Client: The target is a DUF2805 domain-containing protein from Flavobacterium: MRKSKRPEISSAQTARVKKLALEERNPFEAIKKEFGFSEQEIIEIMKTLLKPDPFEVWRKKAVAAKPKPKAPKIDDFDEDLDGKYYIKNKF

The starting nanobody, numbered sequentially, is: QVQLVESGGGLVQAGGSLRLSCAASGSIARYDVLGWYRQAPGKQRELVAAIIKAGVLIYADSVKGRFTLSRDNAKNTVYLQMNSLKPEDTAVYYCNVDGYRQYWGQGTQVTVSS

This is the structural model for those sequences.
């Protein structure tokens, strides 16, 4: 259960939320880490900070940037050692 | 659809108080954002105060400490208590709800004389 601890946020806090939302690669994660807001709360706050069209652009980008499941791994000894150099020469 | 009707505007001297009401024709509990915006002549509409569904309040810096937003979900009404009014608060005040779609009231004039 999430504790209610922010009945009001300041203009400085909303400016910080907006900055994280627009600049971070993973905005939901970054804002949750700093403020404890859920994804839905962040979306609602951003509706007050952006006009409708920029908001939709931002929301789609932010949702798309959420962490994705990892692709299936190839065997560790090949993947861990593989750049463009052949690993078999490395002992 | 929801209809929003603002009331409580008027002429008041600087330092005075007004209470704006926004009566909705339907439930306001389901909207993501409920709020008040204002527009002075020749200026862009700006946020005054909002409450998001989770209950977090947001105020413009220019009104914080002077204005108080509240709501009564049972009456489907949003309020804006405006204290210590200044001439720069003169504007048309609009009620807004935002969810799947935005809905706006017709606006109520607030005029603060010096």
């Amino acid at each position: 259960m999430r504790k209610s601890k922010r009945p009001e946020i300041s203009s400085a806090q909303t400016a910080r939320v907006k900055k994280l939302a627009l600049e971070e690669r993973n905005p939901f994660e970054a804002i949750k880490k700093e403020f404890g807001f859920s994804e839905q709360e962040i979306i609602e706050i951003m509706k007050t900070l952006l006009k409708p069209d920029p908001f939709e652009v931002w929301r789609k980008k932010a949702v798309a940037a959420k962490p994705k499941p990892k692709a299936p791994k190839i065997d560790d000894f090949d993947e861990d050692l593989d750049g463009k150099y052949y690993i078999k020469n490395k002992f | 659809q929801v209809q929003l009707v603002e009331s409580g505007g008027g002429l008041v001297q600087a330092g005075g108080s007004l209470r704006l009401s926004c009566a909705a024709s339907g439930s306001i509990a389901r909207y993501d954002v409920l709020g008040w915006y204002r527009q002075a002549p020749g200026k862009q509409r700006e946020l005054v105060a909002a409450i998001i569904k989770a209950g977090v309040l947001i105020y413009a810096d220019s009104v914080k400490g002077r204005f108080t937003l509240s709501r009564d979900n049972a009456k489907n009404t949003v309020y804006l208590q405006m204290n210590s009014l200044k001439p720069e608060d003169t504007a048309v005040y609009y009620c807004n709800v935002d969810g799947y779609r935005q809905y706006w009231g017709q606006g109520t004039q607030v005029t603060v004389s010096s």

Consultant: All structures and outcomes here are computed predictions about the interface, not measurements.

Client: The first trial is Leu57→Asn in the binder's CDR2, where leucine has no reliably modelled contacts. How does predicted affinity compare with the start?

Consultant: It falls short. Neither design docks convincingly, so contacts cannot explain why.

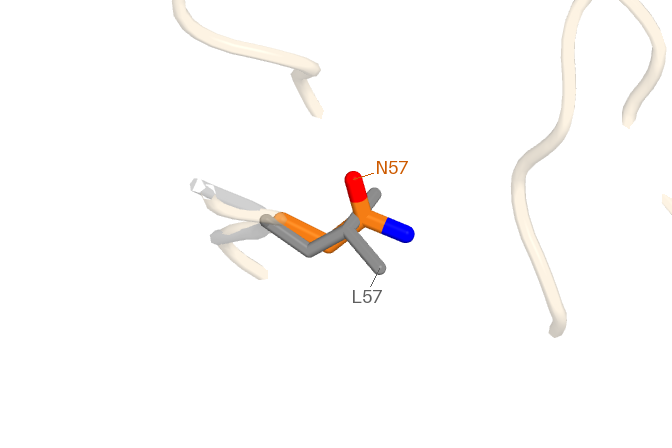
Leu57→Asn, with no target residue near enough to draw; close-ups show old side chains gray, new ones orange and target residues blue. Only one of the repeated predictions is pictured each time, with dashes for its possible hydrogen bonds; the text goes by what most predictions agree on, which may be fewer bonds.

Client: Asp32 in CDR1 also lacks known partners. Is Asp32→Tyr predicted to bind worse than the start?

Consultant: Yes, worse. The placement remains uncertain and offers no explanation.

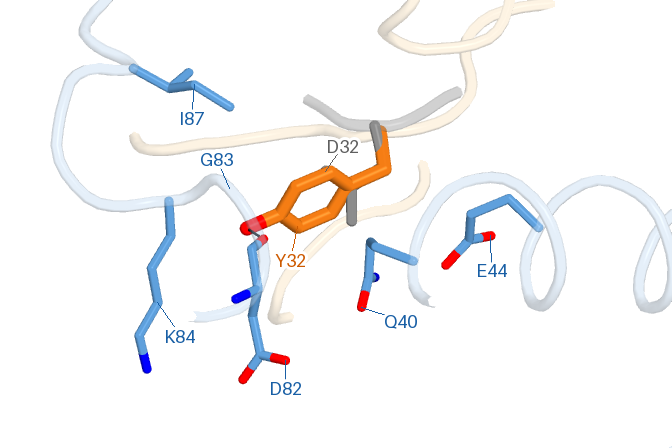
Asp32→Tyr, with target residues including Gln40, Glu44 and Lys84.

Client: Asp98 in CDR3 has no established contacts either. True or false: Asp98→Arg strengthens predicted binding.

Consultant: True, greatly, and this becomes the current lead. A confident pose appears, with Arg98 hydrogen-bonding to the backbone of target Lys47 and Leu50 and resting against Lys47 and Pro52. Its long, positive side chain probably suits the carbonyls exposed where that helix ends.

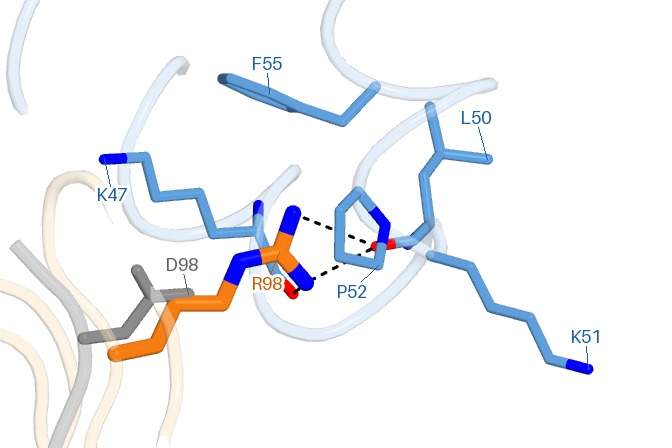
Asp98→Arg, with target Lys47, Leu50 and Pro52.

Client: In that lead, CDR2's Ile52 lies against target Glu44. Characterise the effect of Ile52→Thr.

Consultant: Neutral: predicted binding hardly changes, so isoleucine stays. Threonine touches target Glu44 and Ile45, perhaps offsetting contacts lost by binder Ile58, Asp61 and Gln102.

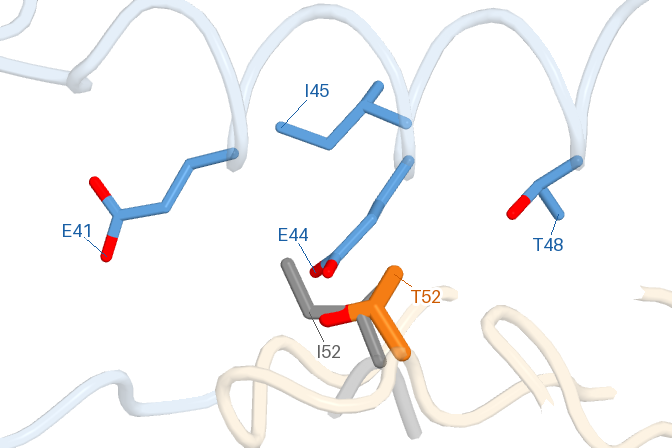
Ile52→Thr, with target Glu41, Glu44, Ile45 and Thr48.

Client: Ala50 in CDR2 only grazes target Thr48. How does Ala50→Gly compare with the current lead?

Consultant: It matches it closely in predicted affinity and is not kept. Glycine makes no lasting contact, while binder Ile52 picks up target Ile45. The methyl group apparently contributes little.

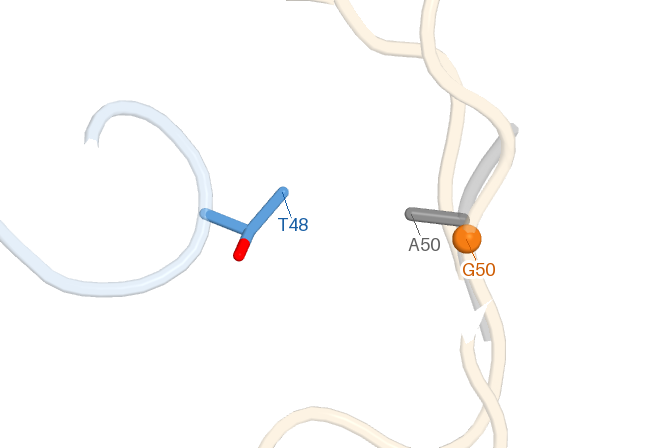
Ala50→Gly, with target Thr48.

Client: Binder Arg98 bonds to the target backbone at Lys47 and Leu50. Is Arg98→Thr predicted to bind worse?

Consultant: Yes, far worse. Threonine merely brushes Lys47, and is presumably too short to make those hydrogen bonds or cover Pro52.

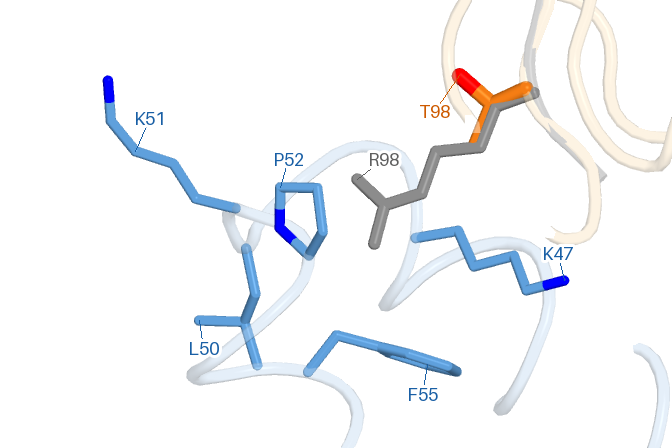
Arg98→Thr, with target Lys47, Leu50 and Pro52.

Client: True or false: Arg98→Glu, replacing that same backbone-binding arginine, strengthens predicted binding.

Consultant: False; it gets much weaker, and no dependable pose remains. Glutamate is longer than threonine, but its carboxylate cannot donate hydrogen bonds to carbonyls, which likely matters here.

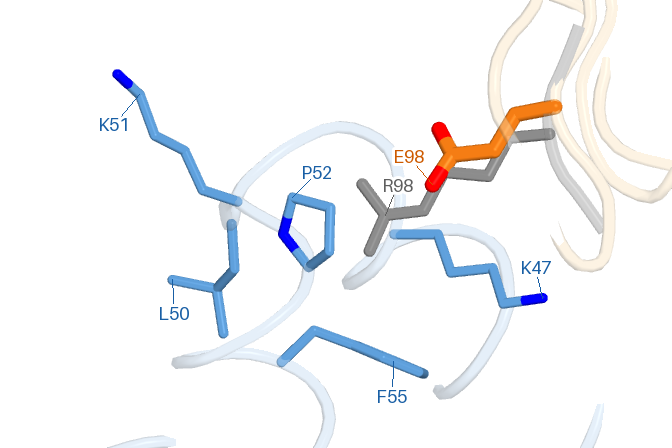
Arg98→Glu, with target Lys47, Leu50 and Pro52.

Client: Ala54 in CDR2 touches target Glu41, and its backbone hydrogen-bonds to target Glu44. What does Ala54→Pro do?

Consultant: Predicted binding suffers badly, and the docking becomes uncertain. Proline lacks an amide hydrogen to offer Glu44, and its ring may also distort the loop.

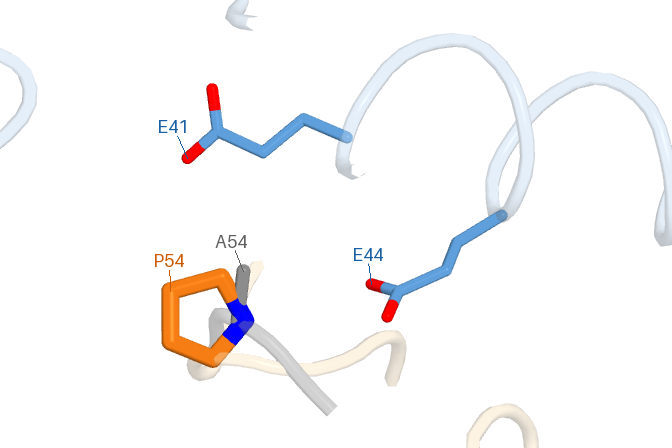
Ala54→Pro, overlaid on the lead's pose, with target Glu41 and Glu44.

Client: Val56 in CDR2 sits against target Pro7 and Ile9. How does Val56→Leu compare?

Consultant: Predicted affinity is about level, so valine stays. Leucine keeps Pro7 and trades Ile9 for Phe37, while binder Asp61 loses a backbone hydrogen bond to target Ser11. This hydrophobic patch seems to accept either shape.

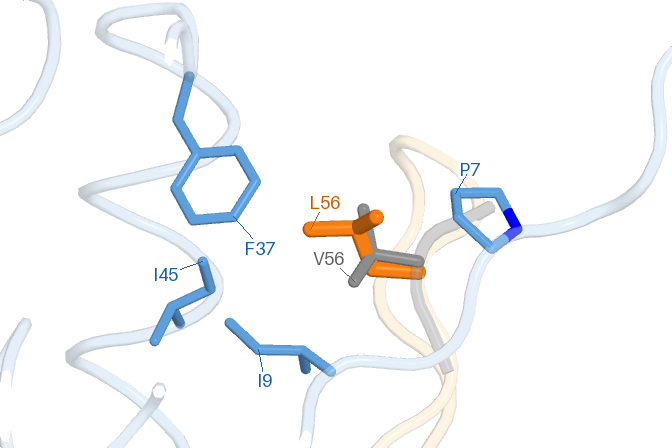
Val56→Leu, with target Pro7, Ile9, Phe37 and Ile45.

Client: Ile58 in CDR2 nestles among target Ile9, Thr14, Ile45 and Thr48. Is Ile58→Val predicted to bind worse?

Consultant: Yes, much worse. Of those partners, valine retains only Ile9. Isoleucine's extra carbon probably lets it bridge the target's strand and helices.

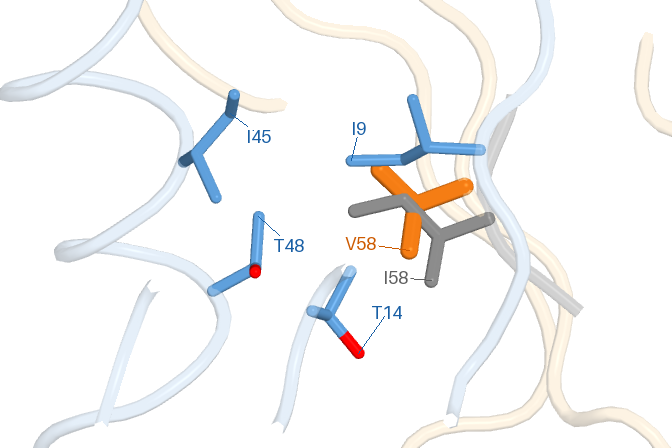
Ile58→Val, with target Ile9, Thr14, Ile45 and Thr48.

Client: Binder Asp32 forms a salt bridge with target Lys47 but lies against the like-charged Glu44. True or false: Asp32→Arg strengthens predicted binding.

Consultant: False; it weakens sharply. Arginine pairs with Glu44, but the Lys47 bridge goes and the pose shifts. Despite some new packing, binder Val33 leaves target Thr48, and binder Ala54 and Leu57 lose backbone hydrogen bonds to target Glu44 and Pro7. Resolving the local repulsion seems to cost more than it returns.

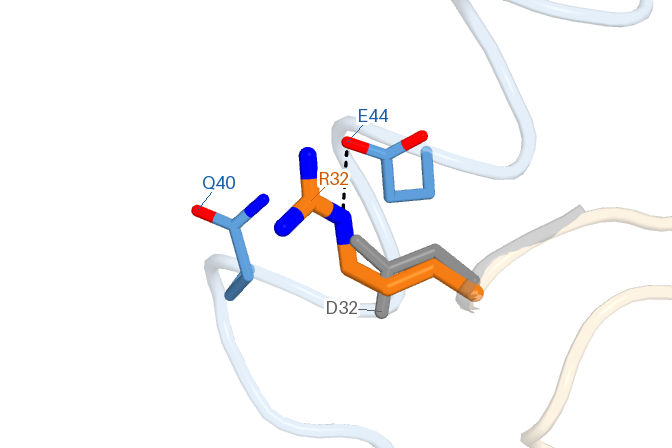
Asp32→Arg, with target Gln40 and Glu44.

Client: Characterise Ile58→Tyr, at the site enclosed by target Ile9, Thr14, Ile45 and Thr48.

Consultant: Strongly unfavourable for predicted binding, with no trustworthy pose. The aromatic ring is probably too bulky for that space.

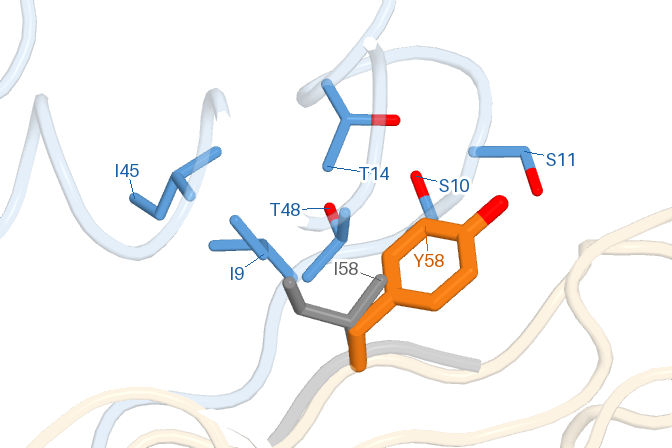
Ile58→Tyr, overlaid on the lead's pose, with target Ile9, Thr14, Ile45 and Thr48.

Client: How does Ile58→Ala, among those same target neighbours, compare with the current lead?

Consultant: It falls far short in predicted affinity and has no settled placement. Alanine likely leaves the space empty. With smaller and larger replacements both faring poorly, the site appears to need a close fit.

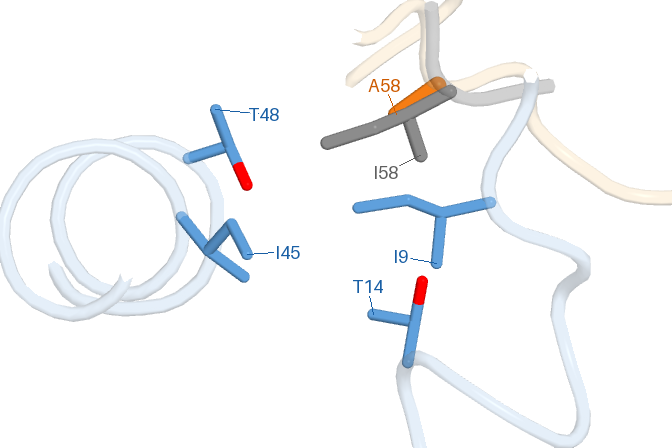
Ile58→Ala, with target Ile9, Thr14, Ile45 and Thr48.

Client: In the current lead, Leu57 pairs backbone to backbone with target Pro7 and Ile9, and touches Glu8. Is Leu57→Tyr predicted to bind worse?

Consultant: No, it is roughly equivalent, and leucine stays. Tyrosine preserves the pairing and leans on target Arg6, while binder Val56 takes over Glu8. Those hydrogen bonds use the main chain, which may explain the tolerance.

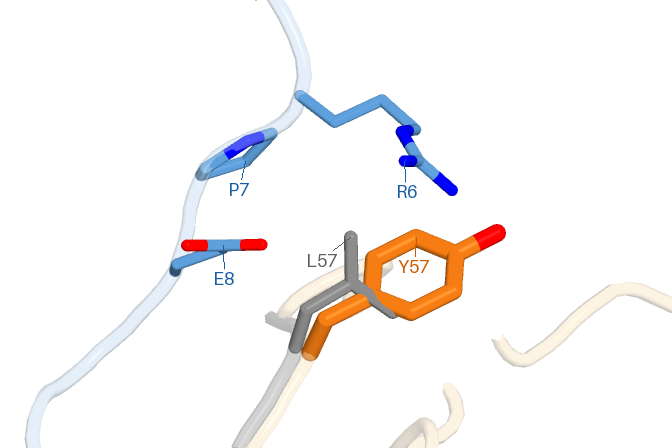
Leu57→Tyr, with target Arg6, Pro7 and Glu8.

Client: True or false: Arg98→Ser, replacing the side chain that contacts target Lys47, Leu50 and Pro52, strengthens predicted binding.

Consultant: False; it drops steeply, and the model cannot place the binder reliably. Serine can donate a hydrogen bond but, like threonine, probably lacks the reach.

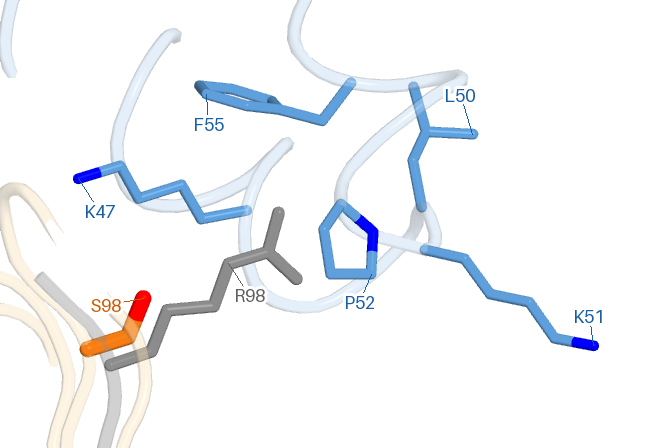
Arg98→Ser, with target Lys47, Leu50 and Pro52.

Client: What is the effect of Leu57→Thr, where leucine touches target Glu8 and pairs with the backbone of Pro7 and Ile9?

Consultant: Unfavourable: predicted binding declines. The pairing survives, but the Glu8 contact goes. Taken with asparagine and tyrosine, this suggests the position also benefits from a sizeable side chain with nonpolar surface.

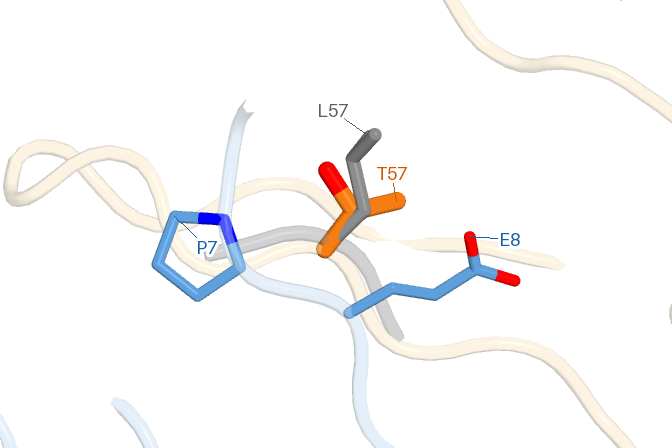
Leu57→Thr, with target Pro7 and Glu8.

Client: Gln102 in CDR3 rests on target Pro52. How does Gln102→Glu compare with the current lead?

Consultant: It outperforms it in predicted affinity and is carried forward. Glutamate keeps Pro52 and adds a salt bridge with target Lys51, so the gain probably comes from complementary charge in a similar shape. Elsewhere, binder Ile52 meets target Ile45, and binder Asp61 bonds to the backbone of target Ala12.

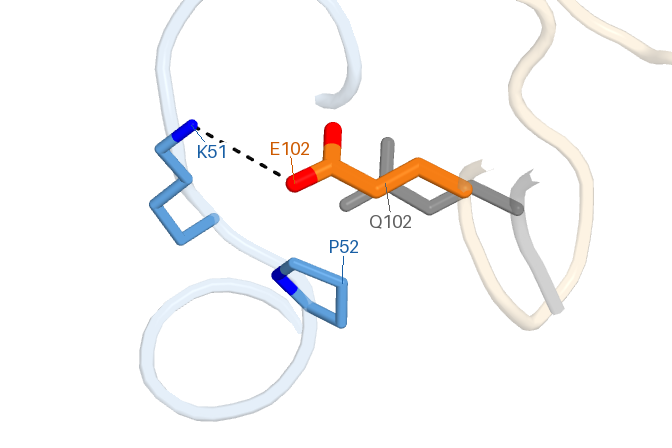
Gln102→Glu, with target Lys51 and Pro52.

Client: Which design is best overall?

Consultant: The one combining Asp98→Arg and Gln102→Glu, predicted to bind far better than the start, with a confident interface: QVQLVESGGGLVQAGGSLRLSCAASGSIARYDVLGWYRQAPGKQRELVAAIIKAGVLIYADSVKGRFTLSRDNAKNTVYLQMNSLKPEDTAVYYCNVRGYREYWGQGTQVTVSS

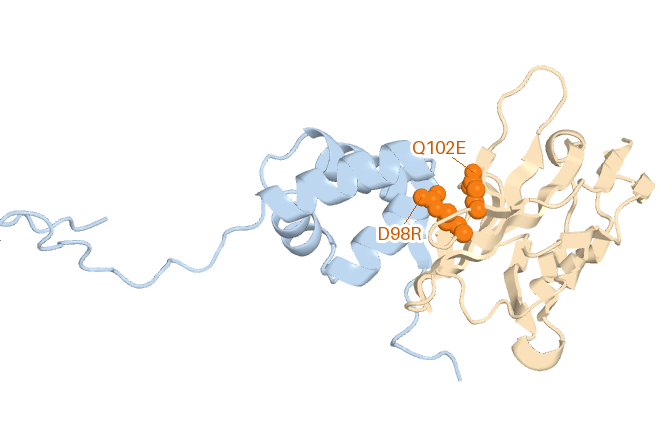
The final complex, with the target pale blue, the binder pale orange and the substituted side chains as orange spheres.

Client: What does this target want from a binder?

Consultant: The predictions favor arginine at binder position 98, reaching the backbone of target Lys47 and Leu50, with acidic residues at 102 for target Lys51 and at 32 for Lys47. In CDR2, they favor a snug isoleucine at 58, a free backbone amide at 54 and a large, mostly nonpolar residue at 57. The backbones of binder Leu57 and Tyr59 pair along the target's Pro7 to Ser11 stretch, with framework Asp61 adding hydrogen bonds at its end. Positions 50, 52 and 56 tolerate the modest substitutions tried.

They disfavor short or acidic residues at 98, resizing 58, proline at 54, small polar residues at 57, and arginine or tyrosine at 32.